The target is a DUF736 domain-containing protein from Rhizobium.

Target sequence: MTTIGKFKKSNNNAFSGGIFTVELQSSDVHIIPFSTPVSANAPSHRVIVGGVEIGVAWTRLAPKDGHYLRLDLDEPSFAAPIYADLFKDQIGEGFTLVLARGATPQGGG

Starting nanobody, numbered sequentially along the chain: QVQLVESGGGLVQAGGSLRLSCAASGLTLSNYNTGWFRQAPGKEREFVAAIFTDGSTDYADSVKGRFTISRDNSKNTQYLQMNSLKPEDTAVYYCAADVPDSYDSYGSILYWGQGTQVTVSS

The two are predicted to dock like this:
């Protein structure tokens, strides 16, 4: 698993922190809940970097703590979308953003 | 064609009990991680309880010992038994179903029900 960011949860179920990859390097990242009612198959948060929305986050169910956020980040300068998961740290009050990688086709097994 | 339909909400006095049901169609609940979230007016949606495909469960700290999640696979229905209810449990409760965790599934689909109101009076 590759850590690409660290966050803290603030009031109103929002998160602030930084993301550091080759394509995105910022300490001014905010993950802000939508204020609208829950609807089927809708993201729960928007992701703002330097005042610009570059993606969304989806609430997911997982063991430990019961849930996490899956971020889907994409903006014109990216070669491909960045997918990452925000998990609560086991110790302390922080959250860790981990790069989510799909399976790569491989010859043989 | 996936539907999650909650029922069992209502008005109850503090200290009382309710059982919420979530009947599913268009998917088999035992193949999904499923759970309950709740949202009071003007507040953030919060996690309440989950039951996973392997049968394990997890609960928010605020409901541990008072709420029990379960699933009846023969009825394709999950339940939330809510005991020792408090006024702060007042909220709309939503059933949720999520595809099991997989890094091969980008933009995962999380299904929500329409919600059922629970009101706990003092």
């Amino acid at each position: 698993m590759t850590t690409i960011g660290k966050f803290k949860k603030s009031n109103n179920n929002a998160f602030s922190g930084g993301i550091f990859t080759v394509e995105l390097q910022s300490s001014d990242v905010h993950i802000i809940p939508f204020s609208t009612p829950v609807s089927a198959n809708a993201p729960s948060h928007r992701v703002i970097v330097g005042g610009v929305e570059i993606g969304v986050a989806w609430t997911r169910l997982a063991p430990k703590d019961g849930h996490y956020l899956r971020l889907d980040l994409d903006e014109p300068s990216f070669a491909a979308p960045i997918y990452a998961d925000l998990f609560k740290d086991q110790i302390g009050e922080g959250f860790t953003l981990v790069l989510a990688r799909g399976a790569t086709p491989q010859g043989g097994g | 064609q996936v539907q999650l339909v909650e029922s069992g909400g209502g008005l109850v006095q503090a200290g009382g009990s309710l059982r919420l049901s979530c009947a599913a169609s268009g998917l088999t609940l035992s193949n999904y991680n499923t759970g309950w979230f709740r949202q009071a007016p003007g507040k953030e949606r919060e996690f309440v309880a989950a039951i996973f495909t392997d049968g394990s469960t997890d609960y928010a700290d605020s409901v541990k010992g008072r709420f029990t999640i379960s699933r009846d696979n023969s009825k394709n229905t999950q339940y939330l038994q809510m005991n020792s209810l408090k006024p702060e449990d007042t909220a709309v409760y939503y059933c949720a179903a999520d595809v099991p965790d997989s890094y091969d599934s980008y933009g995962s689909i999380l299904y929500w029900g329409q919600g059922t109101q629970v009101t706990v009076s003092s």

Every structure and binding outcome here is a computer prediction, not a measurement.

## Step 1: Positions 33, 98, 103 and 110

Q: How does the nanobody fare with N33D in CDR1 plus D98N, Y103G and L110I in CDR3?

A: It comes out ahead in the prediction and becomes the baseline for further swaps. Binder Asp33 still touches target Leu61, and Ile110 now reaches that leucine as well as Thr59. Asn98 gives up a salt bridge to target Arg60 but keeps its hydrogen bond to the Leu61 backbone. Gly103 lets go of target Ala100, binder Tyr106 shifts from target Tyr83 to Arg70 and Ala100, and binder Gly107 gains a backbone hydrogen bond to Arg60. CDR3 seems to resettle, though no single swap can take the credit.

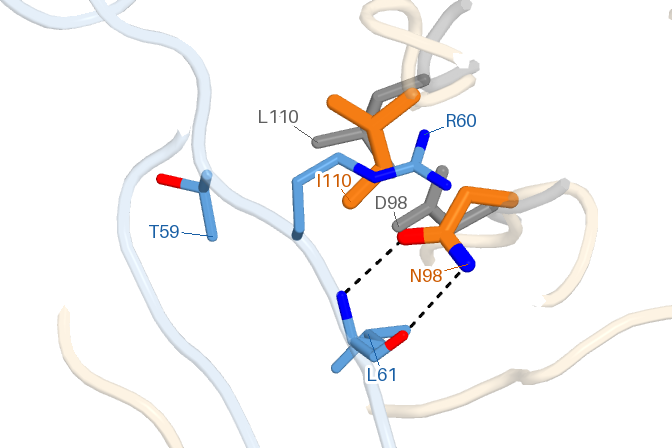
D98N and L110I, with old side chains in gray, new ones in orange, and target Thr59, Arg60 and Leu61 in blue. Dashes in these pictures mark polar contacts in a single prediction; some don't hold up in repeat predictions, and the text doesn't count them.

## Step 2: Positions 52 and 101

Q: What about F52W in CDR2 with D101F in CDR3?

A: The pair comes out far behind in the prediction, with no reliable binding pose. In the baseline, Phe52 rests on target Ala62, Pro63 and Gly66, while Asp101 forms salt bridges with target Arg60 and Arg70 and a hydrogen bond with Tyr68. Phenylalanine cannot supply those polar interactions, though the larger tryptophan may also contribute.

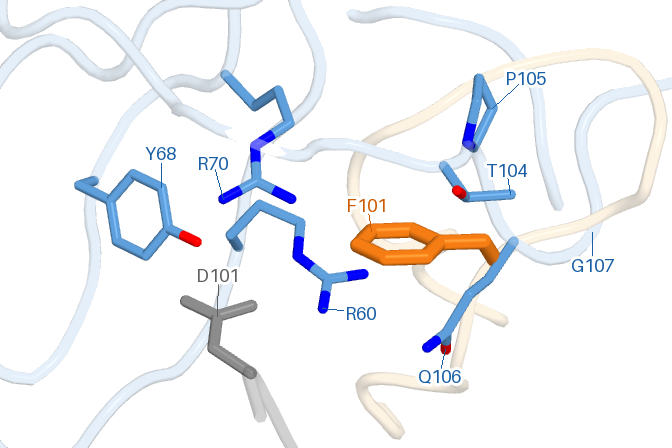
D101F overlaid on the baseline pose, near target Arg60, Tyr68 and Arg70.

## Step 3: Position 104

Q: What does D104S in CDR3 do?

A: It comes out about level, so the baseline keeps Asp104. Neither side chain holds a steady contact with the target, which may explain the indifference. Elsewhere, the binder gains packing on target Val38 and loses some on Leu61, Ala100 and Ala103.

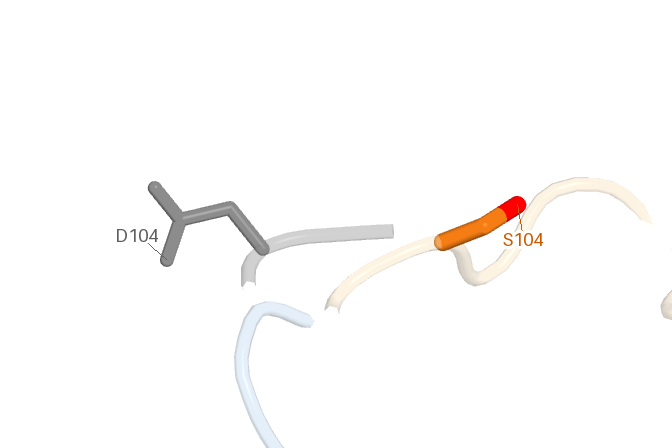
D104S, with the old binder overlaid on the new pose and no target residue close enough to draw.

## Step 4: Positions 33 and 104

Q: How do D33F and D104E fare together?

A: The prediction puts them far behind, and the binder cannot be placed with confidence. Its Asp33 lies against target Leu61, while Asp104 has no regular partner. An aromatic ring may be too bulky at position 33, but that swap is not tested alone.

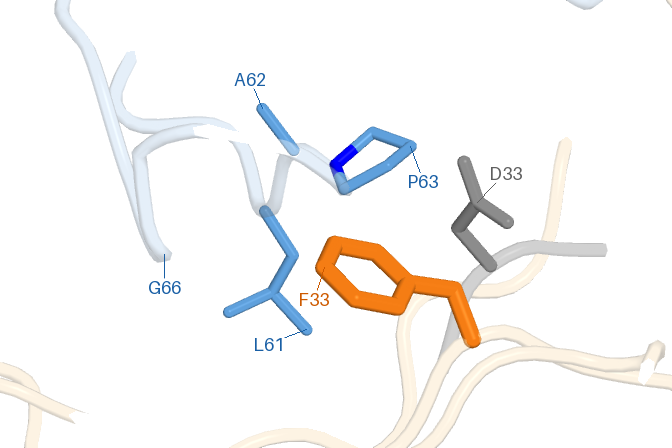
D33F beside target Leu61, Ala62, Pro63 and Gly66.

## Step 5: Positions 106 and 107

Q: What happens with Y106A and G107P, side by side in CDR3?

A: This design comes out ahead in the prediction, and both swaps join the baseline. Tyr106 packs against target Arg70, Ala100 and Ala103, whereas alanine only grazes Arg70. Pro107 keeps the backbone hydrogen bond to target Arg60 and drops the one to Arg70. Next door, binder Ser108 gains hydrogen bonds to target Arg60 and Asp72. Proline may stiffen the loop in a useful shape, or removing the tyrosine may let it settle.

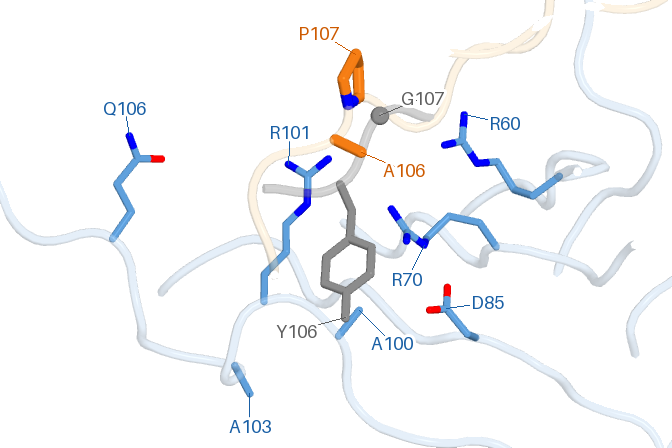
Y106A and G107P near target Arg60, Arg70, Ala100 and Ala103.

## Step 6: Positions 98, 101, 104 and 109

Q: Where do the CDR3 swaps N98E, D101E, D104Y and I109T leave the design?

A: Far behind in the prediction, without a dependable pose. In the baseline, Asn98 hydrogen-bonds to the backbone of target Leu61, Asp101 pairs with target Arg60 and Arg70, and Ile109 leans on target Trp58. Asp104 only brushes target Gly102. The longer glutamates could misplace the polar contacts, but too much changes to assign a cause.

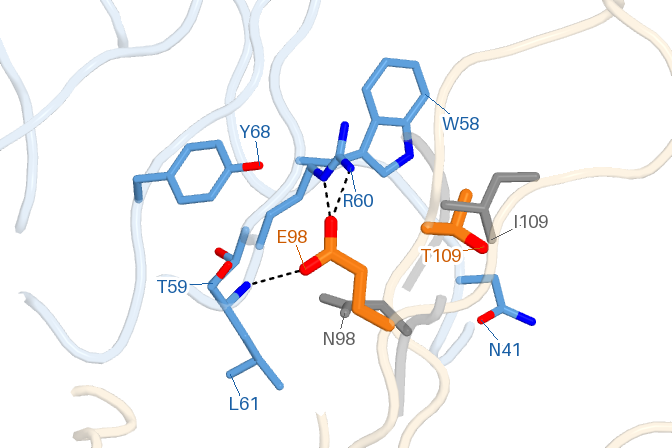
N98E and I109T with target Asn41, Trp58, Arg60 and Leu61.

## Step 7: Positions 96, 107, 108 and 111

Q: And A96L, P107L, S108G and Y111R, also in CDR3?

A: These come out far behind in the prediction, and no convincing complex forms. The swaps remove the binder's rigid Pro107, the Ser108 hydroxyl that bonds to target Asp72, and the Tyr111 ring on target Asn41. They also enlarge Ala96, which just reaches target Leu61. Any of these could matter.

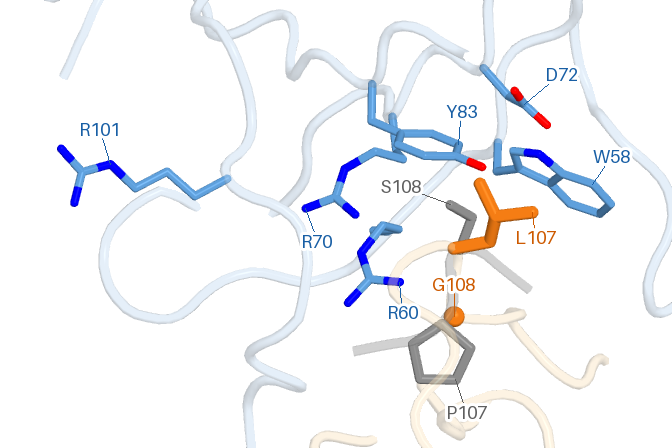
P107L and S108G near target Trp58, Arg60, Arg70 and Asp72.

## Step 8: Position 109

Q: What does I109T do by itself?

A: It lands far behind in the prediction, with its pose uncertain. Binder Ile109 packs against target Trp58 and hydrogen-bonds through its backbone to Arg60. Threonine is similarly branched but smaller and polar, so the target's tryptophan probably needs a more hydrophobic partner. This swap could account for step 6, although that does not clear the others made there.

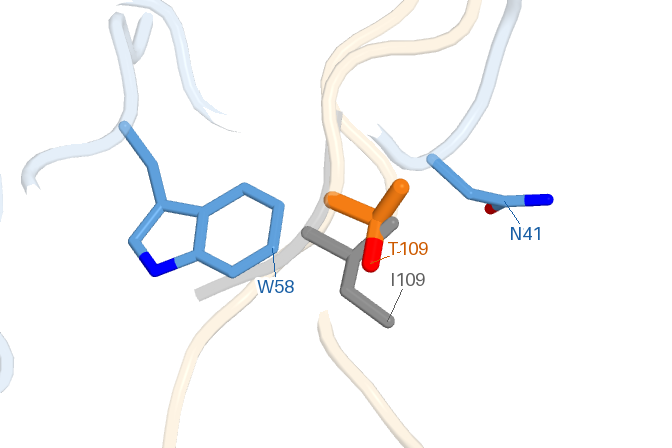
I109T beside target Asn41 and Trp58.

## Step 9: Position 105

Q: How does S105L in CDR3 compare with the baseline?

A: Leucine comes out ahead in the prediction and is carried forward. The baseline's serine has no lasting target contact, while Leu105 reaches target Tyr83. No other contact changes, so laying a hydrophobic side chain against that aromatic ring is the likely benefit.

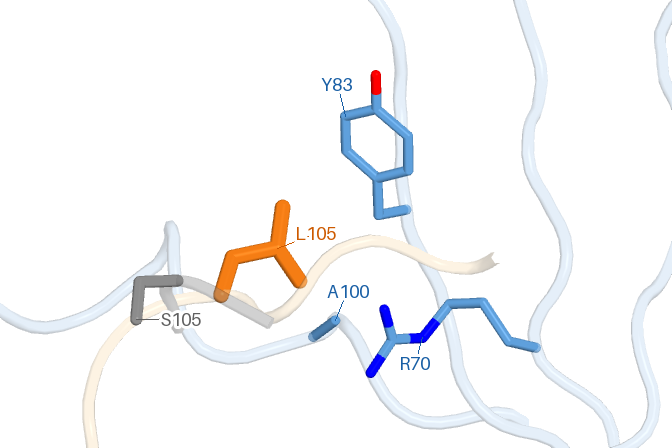
S105L with target Arg70, Tyr83 and Ala100.

## Step 10: Positions 31 and 33

Q: What comes of N31Y and D33I in CDR1?

A: The variant falls far behind in the prediction and has no trustworthy pose. Binder Asn31 makes no consistent contact, while Asp33 touches target Leu61. Together with step 4, this hints that position 33 suits small polar residues over larger hydrophobic ones, though both tests include another swap.

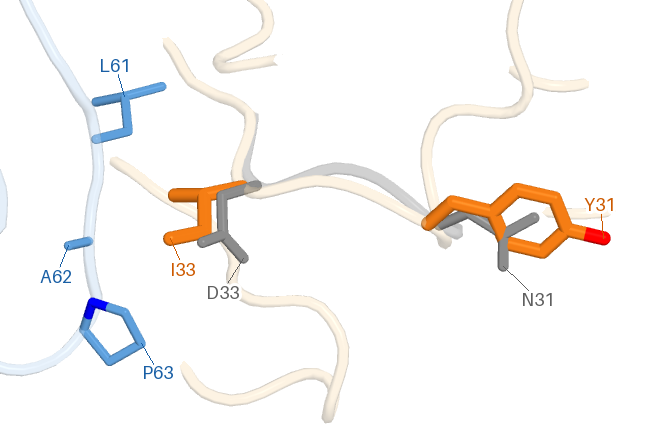
N31Y and D33I overlaid on the baseline pose, near target Leu61, Ala62 and Pro63.

## Step 11: Positions 52 and 111

Q: How about F52V with Y111E?

A: They come out far behind in the prediction, leaving the binder's placement unresolved. Each removes an aromatic ring from the interface: Phe52 from target Ala62 and Pro63, and Tyr111 from target Asn41. A short valine or a charged glutamate may be unable to replace that packing.

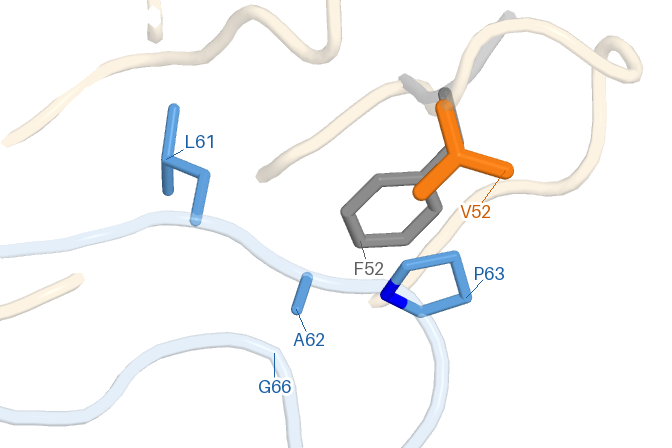
F52V overlaid on the baseline pose, beside target Leu61, Ala62, Pro63 and Gly66.

## Step 12: Positions 101 and 108

Q: What if D101A and S108D move a negative charge along CDR3?

A: The result is far behind in the prediction. Ala101 only skims target Arg60 and Tyr68, losing the aspartate's salt bridges and hydrogen bond. Asp108 forms its own salt bridge to target Arg70 but gives up serine's contacts with Trp58, Arg60 and Asp72. Binder Ile109 and Ile110 also slip off target Trp58 and Leu61, respectively. Where the charge sits appears to matter, since the new ion pair does not offset the losses.

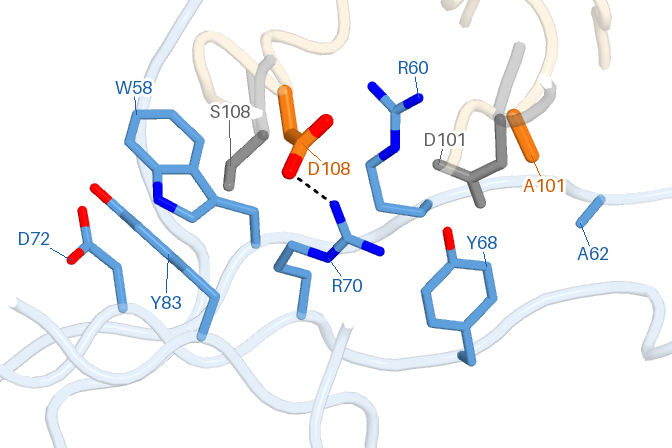
D101A and S108D among target Trp58, Arg60, Tyr68, Arg70 and Asp72.

## Step 13: Position 98

Q: What happens when N98D restores the starting residue?

A: It comes out far behind in the prediction, with no reliable pose. Binder Asn98 packs against target Arg60 and Leu61 and hydrogen-bonds to the Leu61 backbone. Yet aspartate makes those contacts in the starting design, plus a salt bridge, so contacts alone do not explain the drop. The preference for a neutral amide may depend on the swaps accumulated around it.

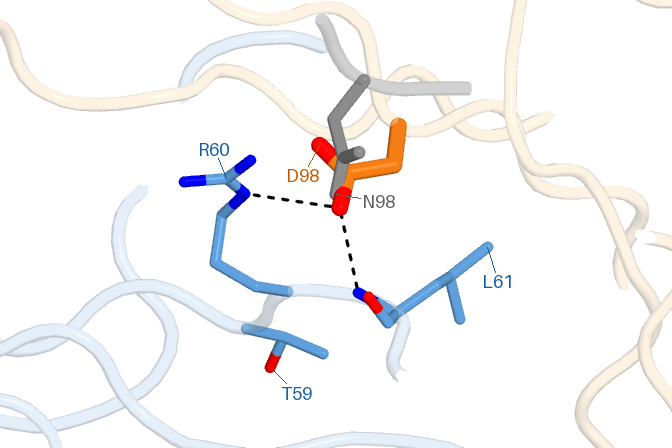
N98D beside target Thr59, Arg60 and Leu61.

## Step 14: Positions 103, 108, 110 and 111

Q: How does CDR3 take G103D, S108W, I110Q and Y111Q?

A: The prediction places this set far behind and offers no clear pose. Tryptophan may crowd the spot where binder Ser108 meets target Trp58 and Asp72. The glutamines replace Ile110 on target Thr59 and Leu61 and Tyr111 on target Asn41, while Gly103 has only a glancing contact with target Arg101 to lose. The effects cannot be separated.

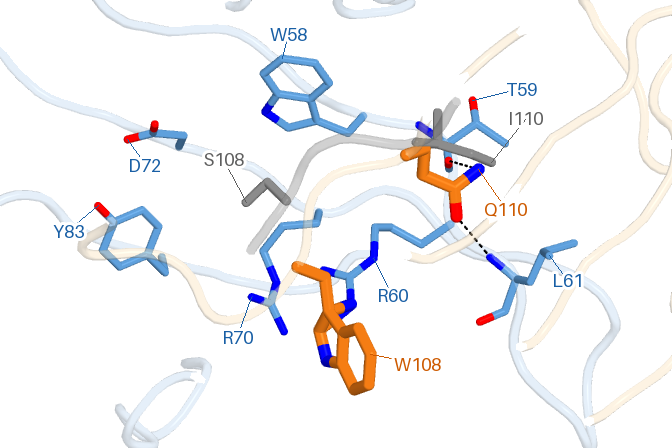
S108W and I110Q with target Trp58, Thr59, Leu61 and Asp72.

## Step 15: Positions 35 and 52

Q: What is the effect of G35A in CDR1 with F52L?

A: Together they come out far behind in the prediction, without a credible complex. Binder Gly35 sits just within reach of target Leu61, where even a methyl group might intrude. Leu52 remains hydrophobic but lacks the flat ring that covers target Ala62 and Pro63. Either swap could be responsible.

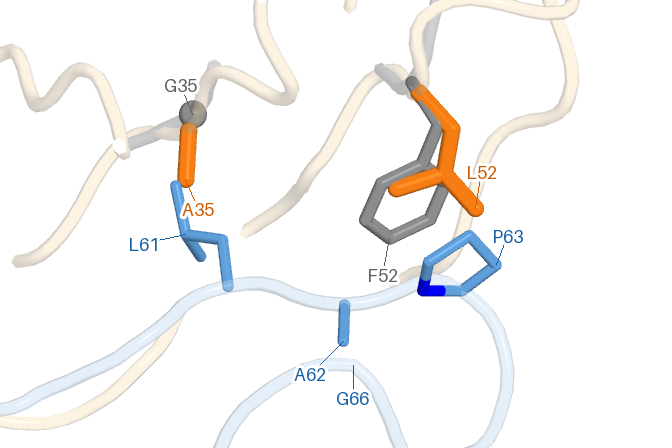
G35A and F52L overlaid on the baseline pose, near target Leu61, Ala62 and Pro63.

## Step 16: Positions 96 and 103

Q: Where does A96L end up when paired with G103N?

A: It ends up far behind in the prediction, with the pose in doubt. Binder Ala96 and Gly103 make only faint contact with target Leu61 and Arg101, respectively, so lost contacts explain little. Small residues may be needed for CDR3's shape. A96L also appears in step 7, but never alone.

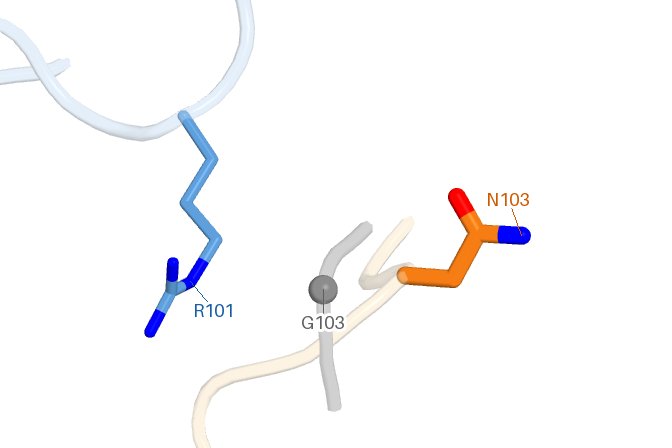
G103N overlaid on the baseline pose, beside target Arg101.

## Step 17: Positions 58 and 104

Q: What do D58Y in CDR2 and D104S do together?

A: They come out ahead in the prediction, and both enter the baseline. Binder Asp58 touches target Gly66, whereas Tyr58 extends across Asp65 as well. The ring adds packing surface and removes a negative charge near the target's aspartate. Ser104 still has no steady partner, and that swap alone is about level in step 3, so D58Y is the likelier source of the gain.

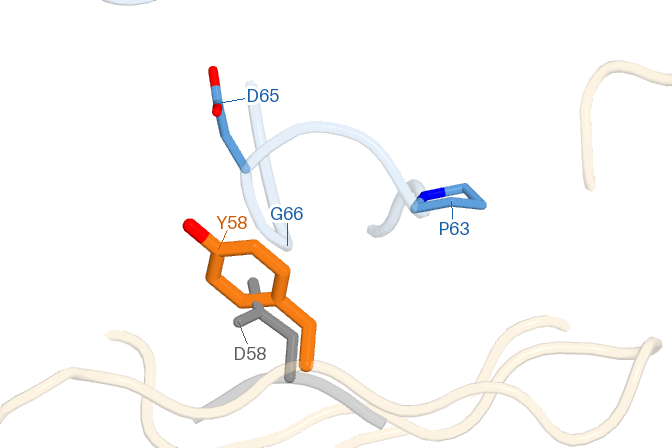
D58Y with target Pro63, Asp65 and Gly66.

## Step 18: Position 35

Q: How does G35I fare on its own?

A: Isoleucine comes out far behind in the prediction, and no dependable pose emerges. Binder Gly35 scarcely contacts target Leu61, but that need not mean there is room to fill. A branched side chain may block the leucine or disturb the nanobody's own packing, which would also fit step 15.

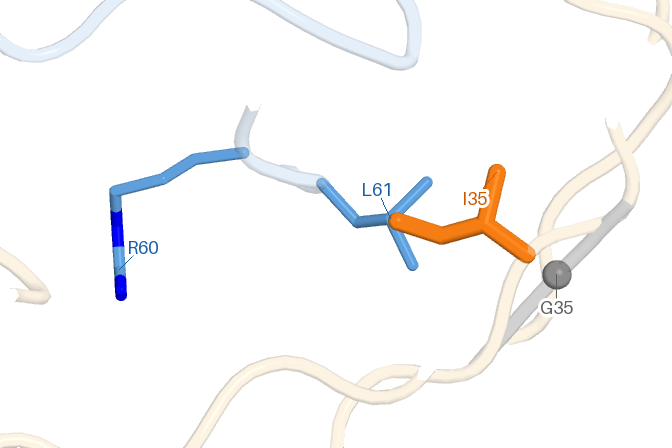
G35I overlaid on the baseline pose, near target Arg60 and Leu61.

## Step 19: Position 111

Q: What does Y111F change?

A: The prediction is about even, so the baseline retains tyrosine. Both rings rest against target Asn41, suggesting that the hydroxyl adds little.

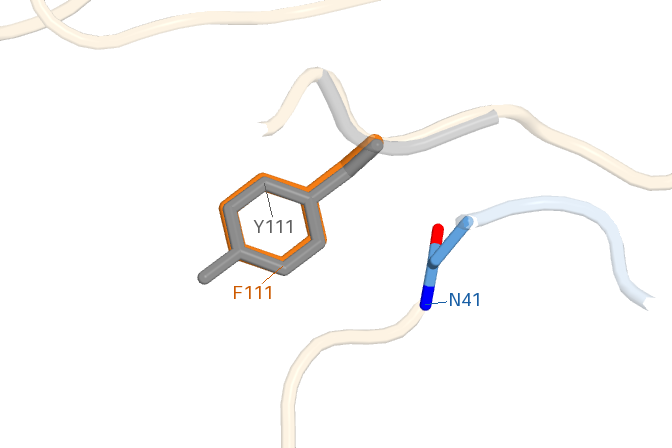
Y111F beside target Asn41.

## What the predictions favor

The best design comes from step 17 and is far ahead of the start in the prediction, with a confidently modelled interface. It carries N33D, D58Y, D98N, Y103G, D104S, S105L, Y106A, G107P and L110I.

Final sequence: QVQLVESGGGLVQAGGSLRLSCAASGLTLSNYDTGWFRQAPGKEREFVAAIFTDGSTYYADSVKGRFTISRDNSKNTQYLQMNSLKPEDTAVYYCAANVPDSGSLAPSIIYWGQGTQVTVSS

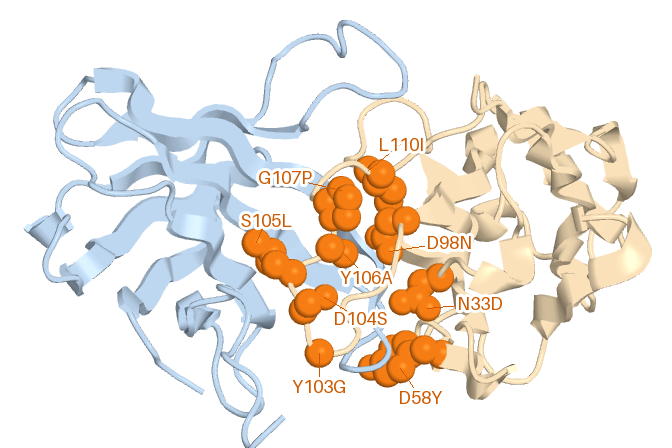
The whole final complex, with the target in pale blue, the binder in pale orange, and side chains that differ from the start as orange spheres.

The predictions favor a CDR3 fitted closely to the target strand from Trp58 to Leu61. For polar contacts, that means a neutral Asn98 at the backbone of target Leu61, an acidic Asp101 at target Tyr68 and Arg70, and a small Ser108 bonding to target Asp72. The backbones of binder Val99, Pro107 and Ser108 hold target Arg60.

Around this network, they favor hydrophobic and aromatic packing: Ile109 on target Trp58, Leu105 on target Tyr83, Ile110 on target Thr59, and either tyrosine or phenylalanine at 111 on target Asn41. In CDR2, the rings of Phe52 and Tyr58 cover target Ala62, Pro63, Asp65 and Gly66. The binder's framework adds packing from Phe37, Phe47 and Trp112 and a salt bridge from Glu44 to target Lys9, though no swap tests these.

The clearest things to avoid in this binder, each shown by a single swap, are a polar threonine at 109, a return to aspartate at 98 and a bulky isoleucine at 35. With less certainty, the combined swaps argue against replacing Phe52, Asp101 or Ser108, enlarging Ala96, or putting a large hydrophobic side chain at 33.